Scientist: The target is the PGDYG protein, with this sequence: MLELKDLDLREDAQAGRYVKDETVQVAFAAESGALMSLEGANRYERGDALISSATGERWVVSRERFDAKYLPAEAGLAHGVDGAYRNRPSVVLARRMDEAFRIARSAAGDVLQGEAGDWVMQYAPGDYGVTQAQRFARVYRPAE

The starting design is a 64-residue minibinder: SSYEEALDNYKKRLVDGEPGAQELLEQFLSRMASELPDAEVIEYKKNFFKALRKARKAKAKAKR

The predicted pose of the binder on its target:
Amino acid sequence: MLELKDLDLREDAQAGRYVKDETVQVAFAAESGALMSLEGANRYERGDALISSATGERWVVSRERFDAKYLPAEAGLAHGVDGAYRNRPSVVLARRMDEAFRIARSAAGDVLQGEAGDWVMQYAPGDYGVTQAQRFARVYRPAE
Amino acid sequence: SSYEEALDNYKKRLVDGEPGAQELLEQFLSRMASELPDAEVIEYKKNFFKALRKARKAKAKAKR
Repeated sequence: MLELKDLDLREDAQAGRYVKDETVQVAFAAESGALMSLEGANRYERGDALISSATGERWVVSRERFDAKYLPAEAGLAHGVDGAYRNRPSVVLARRMDEAFRIARSAAGDVLQGEAGDWVMQYAPGDYGVTQAQRFARVYRPAE
Repeated sequence: SSYEEALDNYKKRLVDGEPGAQELLEQFLSRMASELPDAEVIEYKKNFFKALRKARKAKAKAKR
């Protein structure tokens, strides 16, 4: 198990630049309500974005946060109208790991773990994650 | 009804050893990162992982 400490993918020759390329279906709530997500009940207010992924997962994004982070993904779709959207392009640094690893805040830290073939993600300095190999291949593409 | 509630849900499932809980957490953290400013994401993650380590230590001690 490789332990990743003092991680900085900006200085890693094996890291690359990637963006999330995932289209979602959005309906803007006509009234307050709730929906069930994988993490539990998500409550929403009128105008909030009710999102469905291609894999059928559902969740809620407040209208303000949705407006800041999402763009229409259909020709002619006005922002705020039900339809297909995608995230605004945001570059993440990522590297595929050839062996099992963990990202630790301390020497004894047992935070996030990955298997060989999984990806270490750096969203910003100090902001790390792990993405499973199959999900990375589905969701991310090279930024170029 | 918030990112804190979702994270608390995943913390409990991870501590309980639910199969696949880390993969679900990773997907949720990626969603959170695509919806929130970077500074907020960093703060949520910092607090979450601190709480997770504490909960795992408490479970390990109680099991002894």

Where do they meet?

Colleague: The binder's first helix lies against a target loop carrying Leu38 and Glu39. Its second crosses target strand residues including Lys20, Trp59 and Tyr70, and its third reaches the target's Arg65, Val111, Leu112 and Asp127. Every structure and binding outcome here is computed rather than measured.

Scientist: Call the best design so far the template. The first step changes binder Arg13 to Thr and Arg53 to Tyr. Arg13 hydrogen-bonds to the backbone of target Leu38, while Arg53 has no lasting partner. True or false: predicted binding changes very little.

Colleague: False; it deteriorates sharply, and the binder has no reliable placement. Threonine is probably too short to reach that backbone, though either change could be responsible.

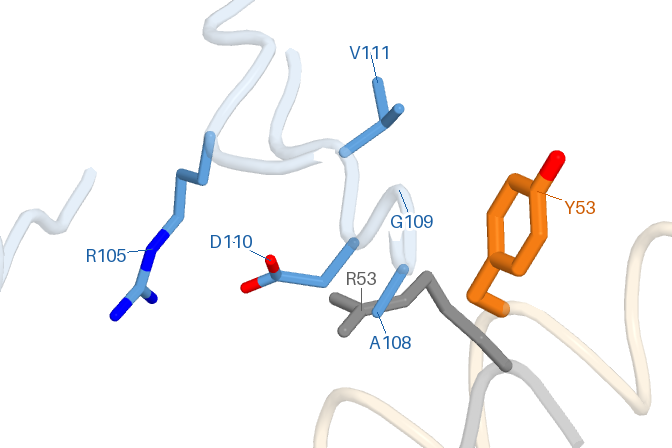
Binder Arg53 to Tyr near target Arg105 and Asp110, with the old side chain gray, the new one orange and target residues blue. Throughout, dashed lines are the polar contacts of just the one model drawn; a bond that most other predictions lack is treated as absent in the text.

Scientist: In helix 2, binder Glu23 touches target Gln132, while Arg31 forms a salt bridge with target Glu39 and rests against Trp59. Do Glu23 to Lys and Arg31 to Glu improve predicted binding?

Colleague: No, it declines steeply, leaving no trustworthy pose. A likely cause is that Glu31 turns attraction to target Glu39 into repulsion.

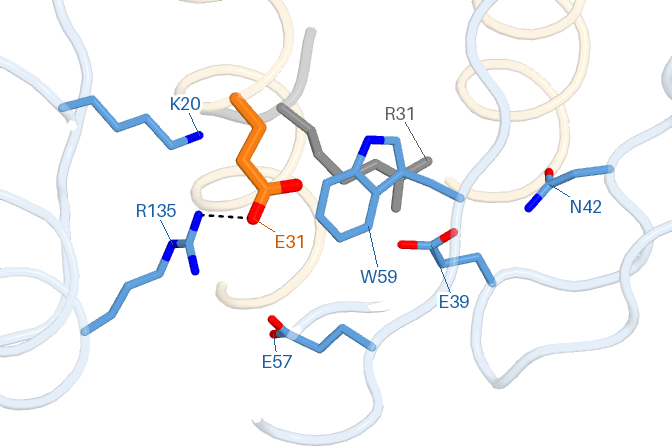
Binder Arg31 to Glu near target Glu39, Glu57 and Trp59.

Scientist: Binder Asn9 touches target Glu39, and Gln22 lies against target Leu112 and Gln113, hydrogen-bonding to the latter's backbone. Is Asn9 to Tyr with Gln22 to Ile enhancing, neutral or detrimental for predicted affinity?

Colleague: Detrimental, and the placement becomes uncertain. Tyrosine adds bulk and isoleucine's side chain cannot hydrogen-bond, but the contacts don't settle the cause.

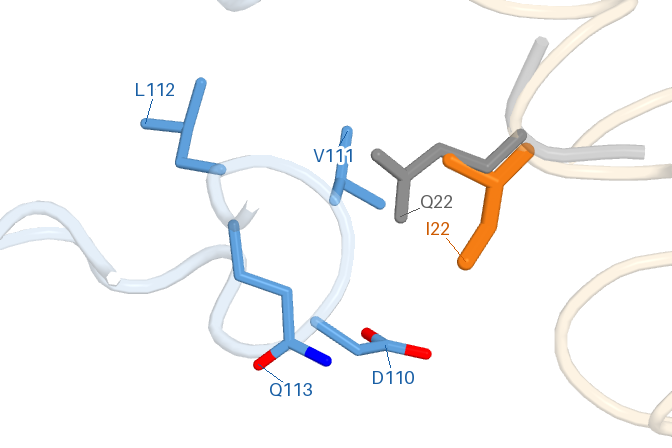
Binder Gln22 to Ile near target Leu112 and Gln113.

Scientist: Binder Leu24 grazes target Leu38, and Arg31 engages target Glu39 and Trp59. Do Leu24 to Glu and Arg31 to Leu tighten or loosen the modelled complex?

Colleague: They loosen it greatly, with no dependable pose. Leucine cannot keep the salt bridge, and a charge at position 24 may disturb the binder's own packing.

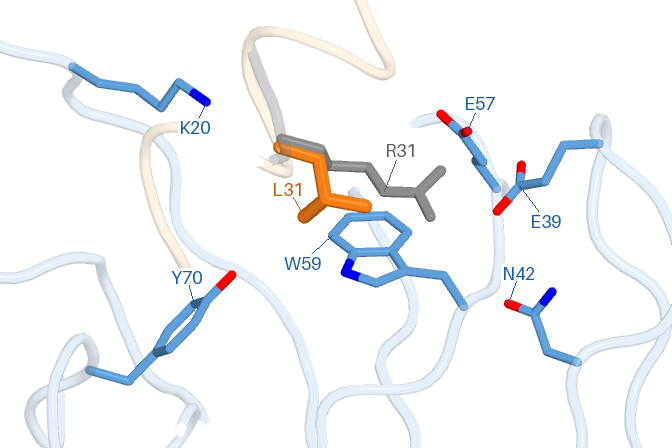
Binder Arg31 to Leu, overlaid on the template's pose, near target Glu39 and Trp59.

Scientist: Next are Glu26 to Asn and Gln27 to Ala, in helix 2. The old residues contact target Val130 and Arg135, respectively. True or false: predicted binding hardly moves.

Colleague: False; it improves, and this becomes the template. Asn26 keeps target Val130 and hydrogen-bonds to the backbone of Gln113, while Ala27 has no steady partner. Binder Glu5 gains a salt bridge to target Arg43, although binder Asn9, Tyr10 and Gln22 lose interactions. Smaller side chains may let the helix settle better, but neither change is tested alone.

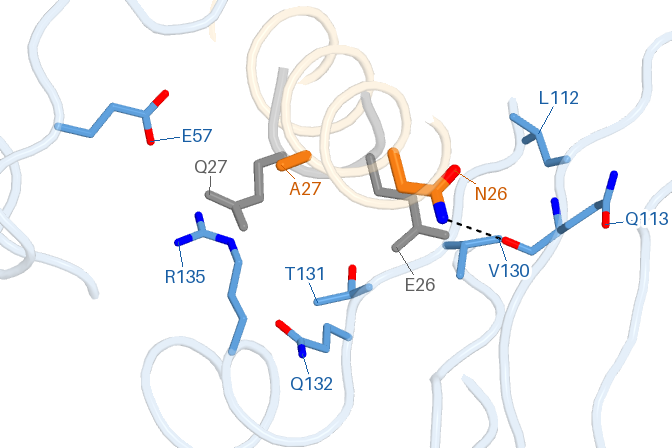
Binder Glu26 to Asn and Gln27 to Ala near target Gln113, Val130 and Arg135.

Scientist: In helix 3, binder Lys45 pairs with target Asp127 and hydrogen-bonds to the Tyr128 backbone. Binder Phe49 covers target Asp110, Val111 and Leu112. Do Lys45 to Asp and Phe49 to Tyr improve on the template?

Colleague: No, predicted binding falls heavily, and no convincing pose emerges. Placing an acid opposite target Asp127 is the likelier problem.

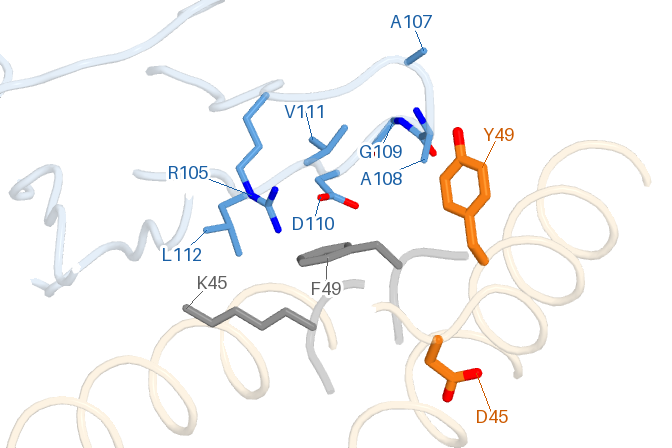
Binder Lys45 to Asp and Phe49 to Tyr, overlaid on the template's pose, near target Arg105, Asp110 and Leu112.

Scientist: Binder Ala33 touches target Tyr123, while Glu35 hydrogen-bonds to target Trp59 and Tyr70 and leans on Val61. How would you classify Ala33 to Tyr with Glu35 to Asp?

Colleague: Enhancing for predicted affinity, so both enter the template. Asp35 keeps the same partners. Tyr33 lies against target Tyr123 and Asp127, hydrogen-bonding to Asp127 and, through its backbone, to target Lys69. Binder Ser34 and Leu36 gain hydrogen bonds to target Asn87 and Lys69, respectively, suggesting that the end of helix 2 sits more snugly.

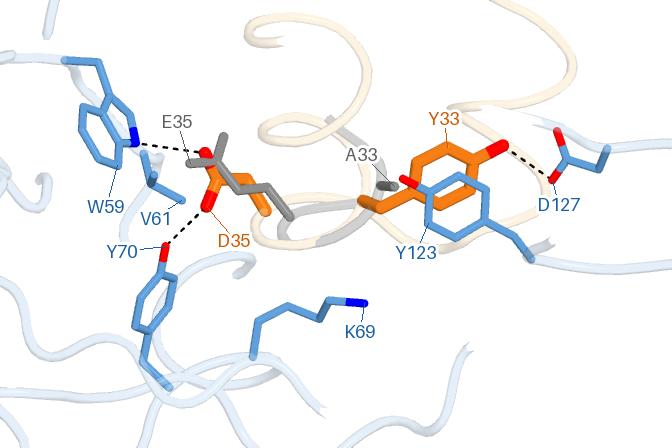
Binder Ala33 to Tyr and Glu35 to Asp near target Trp59, Tyr70, Tyr123 and Asp127.

Scientist: Binder Ser30 only brushes target Lys20, Tyr123 and Tyr140, and Ser34 hydrogen-bonds to target Lys20 and Asn87. Do Ser30 to Asp and Ser34 to Gly tighten or loosen the modelled complex?

Colleague: They tighten it and are carried forward. Asp30 forms salt bridges with target Lys20 and Arg135 and hydrogen bonds with Tyr123 and Tyr140. Gly34 keeps a backbone bond to target Asn87, while binder Gln22 and Asn26 release target Gln113. A carboxylate plausibly suits this pocket of positive charges and hydroxyl groups.

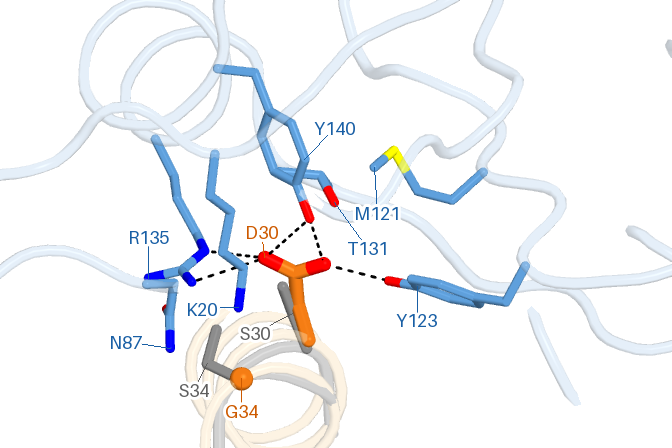
Binder Ser30 to Asp and Ser34 to Gly near target Lys20, Asn87, Arg135 and Tyr140.

Scientist: Now take Tyr10 to His and Tyr33 to Asn. Binder Tyr10 hydrogen-bonds to target Glu39, and Tyr33 meets target Lys69, Tyr123 and Asp127. True or false: predicted binding changes very little.

Colleague: True, so the template stays. His10 preserves the bond to target Glu39. Asn33 keeps target Lys69 and Tyr123 but loses Asp127, so that bond seems dispensable, or is offset by gains elsewhere.

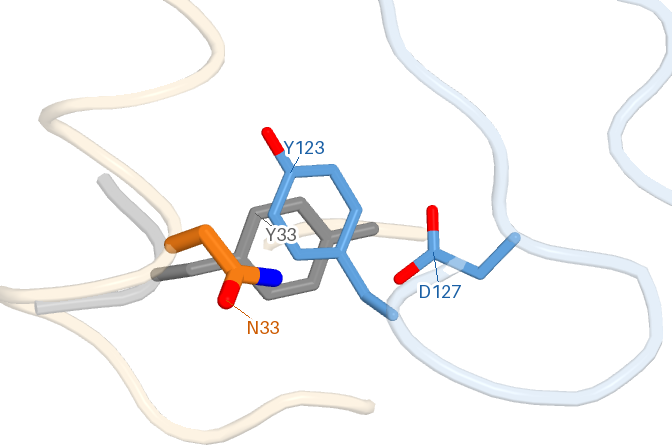
Binder Tyr33 to Asn near target Tyr123 and Asp127.

Scientist: Binder Ala27 now touches target Arg135, and Phe49 rests on target Val111 and Leu112. Do Ala27 to Arg and Phe49 to Tyr improve predicted binding?

Colleague: No, it is on a par, and neither is kept. Arg27 adds a salt bridge to target Glu57, and Tyr49 meets target Ala108, Asp110 and Leu112. Binder Glu5 loses target Arg43, so gains and losses may cancel.

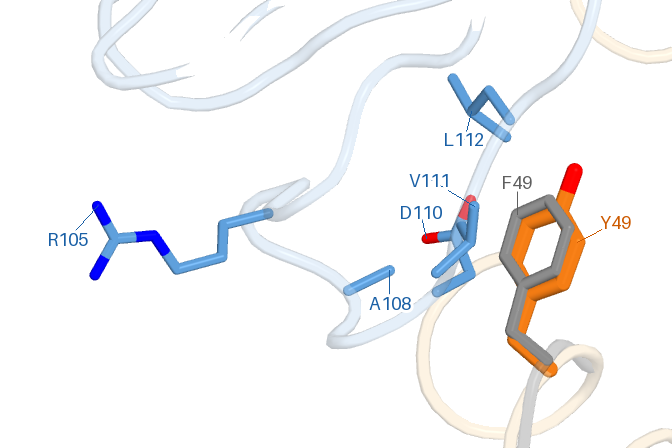
Binder Phe49 to Tyr near target Ala108, Asp110 and Leu112.

Scientist: Classify Tyr33 to Arg with Phe49 to Ala. These remove the binder's rings from target Tyr123 and Asp127, and from target Val111 and Leu112.

Colleague: Neutral in the prediction, leaving the template in place. Arg33 keeps target Lys69 and Tyr123 and forms a salt bridge with Asp127, while Ala49 touches target Ala108. Apparently neither ring is essential.

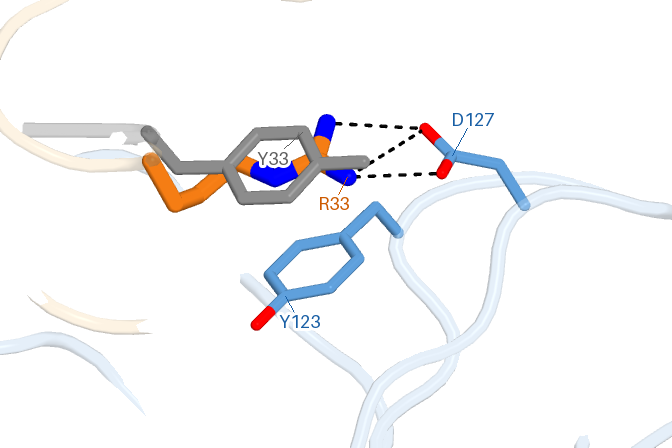
Binder Tyr33 to Arg near target Tyr123 and Asp127.

Scientist: With binder Arg31 on target Glu39 and Trp59, and Phe49 on target Val111 and Leu112, do Arg31 to Glu and Phe49 to Arg tighten or loosen the modelled complex?

Colleague: They loosen it severely, and its arrangement is uncertain. Position 49 tolerates other replacements, which points toward the charge reversal at 31.

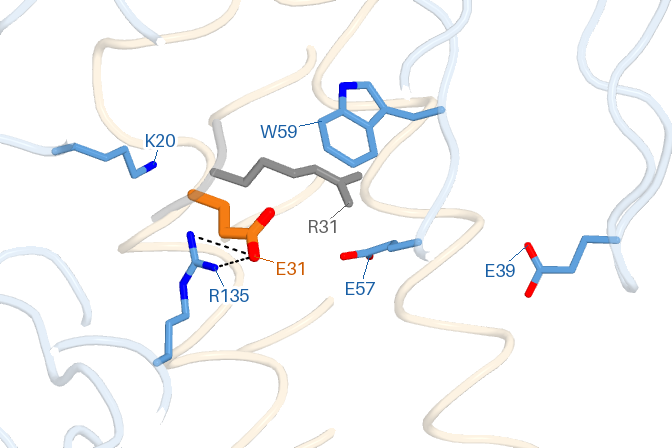
Binder Arg31 to Glu near target Glu39, Glu57 and Trp59.

Scientist: Consider Asn9 to His and Arg31 to Tyr. Both old residues contact target Glu39, and the arginine also meets Trp59. True or false: predicted binding barely shifts.

Colleague: False; it deteriorates greatly. His9 touches target Gly40. Tyr31 keeps target Trp59 and hydrogen-bonds to target Glu22 and Arg135, but the salt bridge disappears, as does binder Tyr33's bond to target Lys69. The new contacts seem a poor substitute for the charge pair.

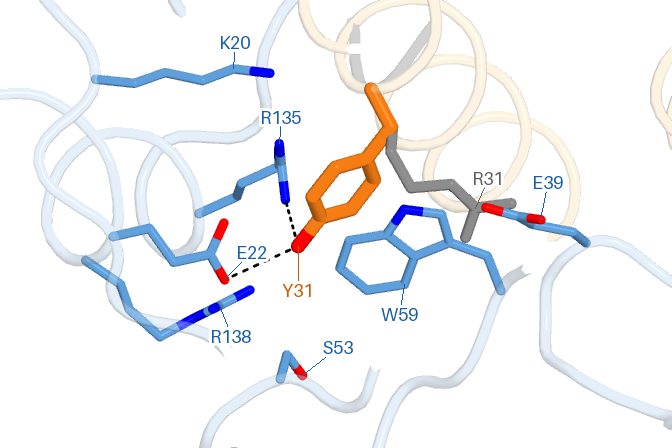
Binder Arg31 to Tyr near target Glu22, Glu39, Trp59 and Arg135.

Scientist: Binder Asp35 hydrogen-bonds to target Trp59 and Tyr70. Binder Lys45 holds target Asp127 and the Tyr128 backbone, close to the like-charged Arg105. Do Asp35 to Asn and Lys45 to Arg improve predicted binding?

Colleague: No, it declines. Arg45 keeps those bonds and adds a salt bridge to target Asp110, but Asn35 retains only its contact with target Val61. The lost hydrogen bonds probably matter more, since an amide is a weaker acceptor than a carboxylate.

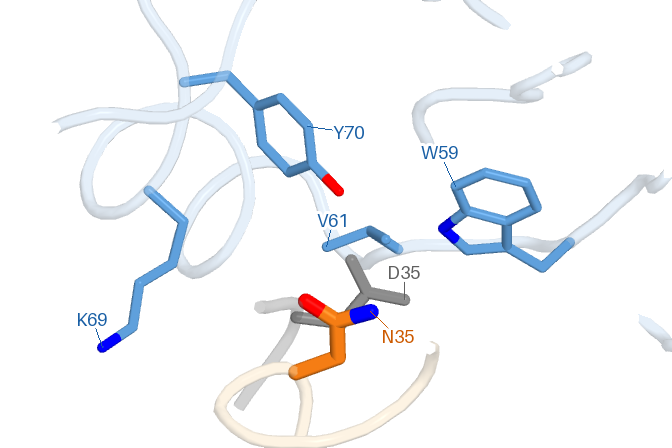
Binder Asp35 to Asn near target Trp59, Val61 and Tyr70.

Scientist: Arg31 to Tyr and Lys45 to Arg replace the binder's partners for target Glu39 and Asp127. Enhancing, neutral or detrimental?

Colleague: Strongly detrimental to predicted affinity, with no reliable placement. Position 45 stays positive, so losing Arg31 is again the likelier cause.

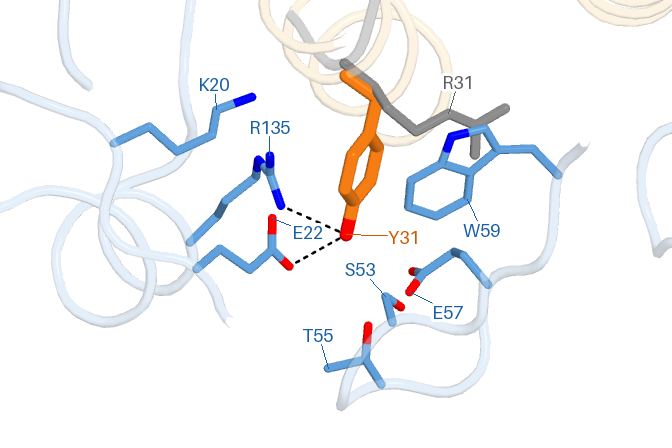
Binder Arg31 to Tyr near target Glu22, Glu57 and Trp59.

Scientist: Binder Glu23 touches target Gln132 near the like-charged Glu115, and binder Phe28 lies against target Glu39. Do Glu23 to Leu and Phe28 to Val tighten or loosen the modelled complex?

Colleague: Neither appreciably, so the template stands. Leu23 keeps target Gln132, while Val28 scarcely reaches target Glu39. Relief of repulsion may balance the lost packing.

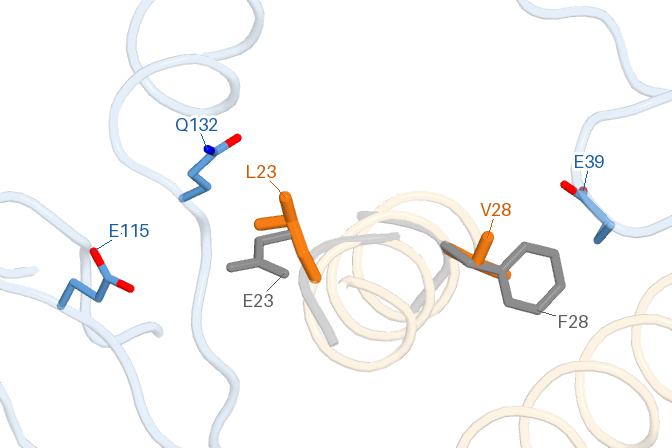
Binder Glu23 to Leu and Phe28 to Val near target Glu39, Glu115 and Gln132.

Scientist: Next come Ala6 to Gly and Gly34 to Ser. Binder Ala6 touches target Glu39, and Gly34's backbone bonds to target Asn87. True or false: predicted binding changes very little.

Colleague: True, and neither is kept. Gly6 only skims target Glu39, while Ser34 regains side-chain bonds to target Lys20 and Asn87. This suggests that Asp30 mattered more than Gly34 when they arrived together.

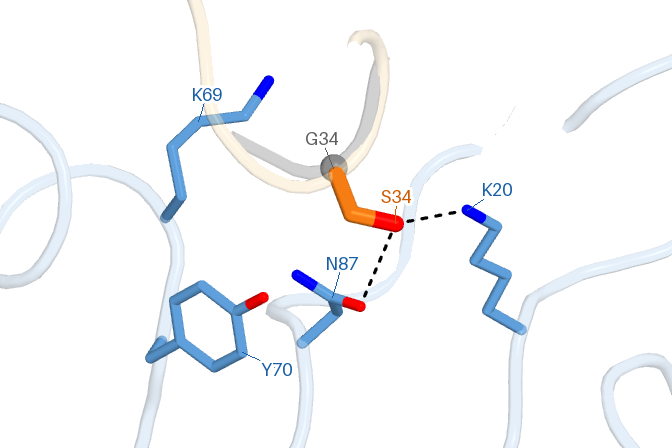
Binder Gly34 to Ser near target Lys20 and Asn87.

Scientist: Binder Asn26 rests on target Val130, and Arg31 on target Glu39 and Trp59. Do Asn26 to His and Arg31 to Gln improve predicted binding?

Colleague: No, it drops sharply, without a credible pose. Glutamine is polar but uncharged, so the missing salt bridge is a plausible cause, though His26 may contribute.

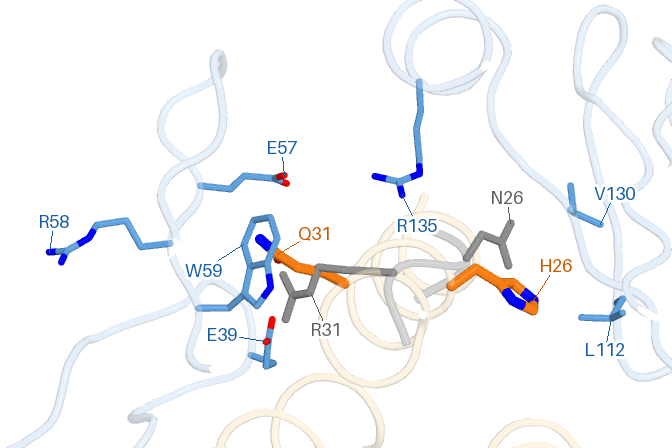
Binder Asn26 to His and Arg31 to Gln, overlaid on the template's pose, near target Glu39, Trp59 and Val130.

Scientist: Which design ranks best overall?

Colleague: The template carrying Glu26 to Asn, Gln27 to Ala, Ser30 to Asp, Ala33 to Tyr, Ser34 to Gly and Glu35 to Asp. It is predicted to bind far better than the start, with a confidently modelled interface. Its sequence is: SSYEEALDNYKKRLVDGEPGAQELLNAFLDRMYGDLPDAEVIEYKKNFFKALRKARKAKAKAKR

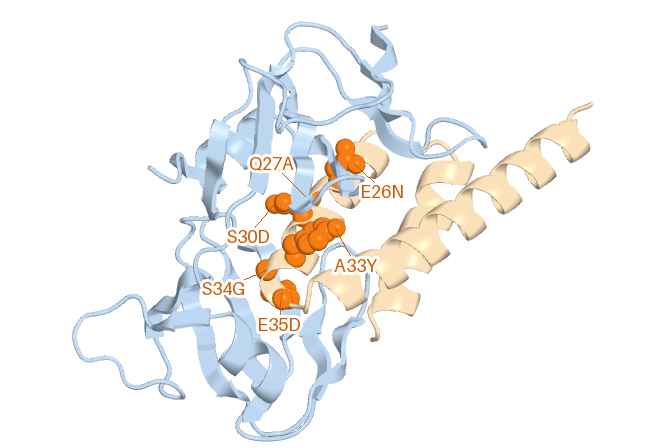
The whole final complex, with the target pale blue, the binder pale orange and side chains that differ from the start as orange spheres.

Scientist: What does this target want from a binder?

Colleague: The predictions favor precisely placed charges on helix 2. They favor arginine at 31 against target Glu39 and Trp59, aspartate at 30 among target Lys20, Arg135, Tyr123 and Tyr140, and an acid at 35 to accept hydrogen bonds from target Trp59 and Tyr70. On the flanking helices, they favor a positive residue at 45 facing target Asp127 and, less certainly, arginine at 13 reaching the backbone of target Leu38.

Binder positions 27, 33 and 49 accept quite different side chains, and 6, 10, 23, 28 and 34 also show some freedom. Because the changes come in pairs, these assignments are inferences. The predictions argue against reversing the charge at 45, neutralizing 35 and, above all, replacing Arg31, since every variant without it fares far worse.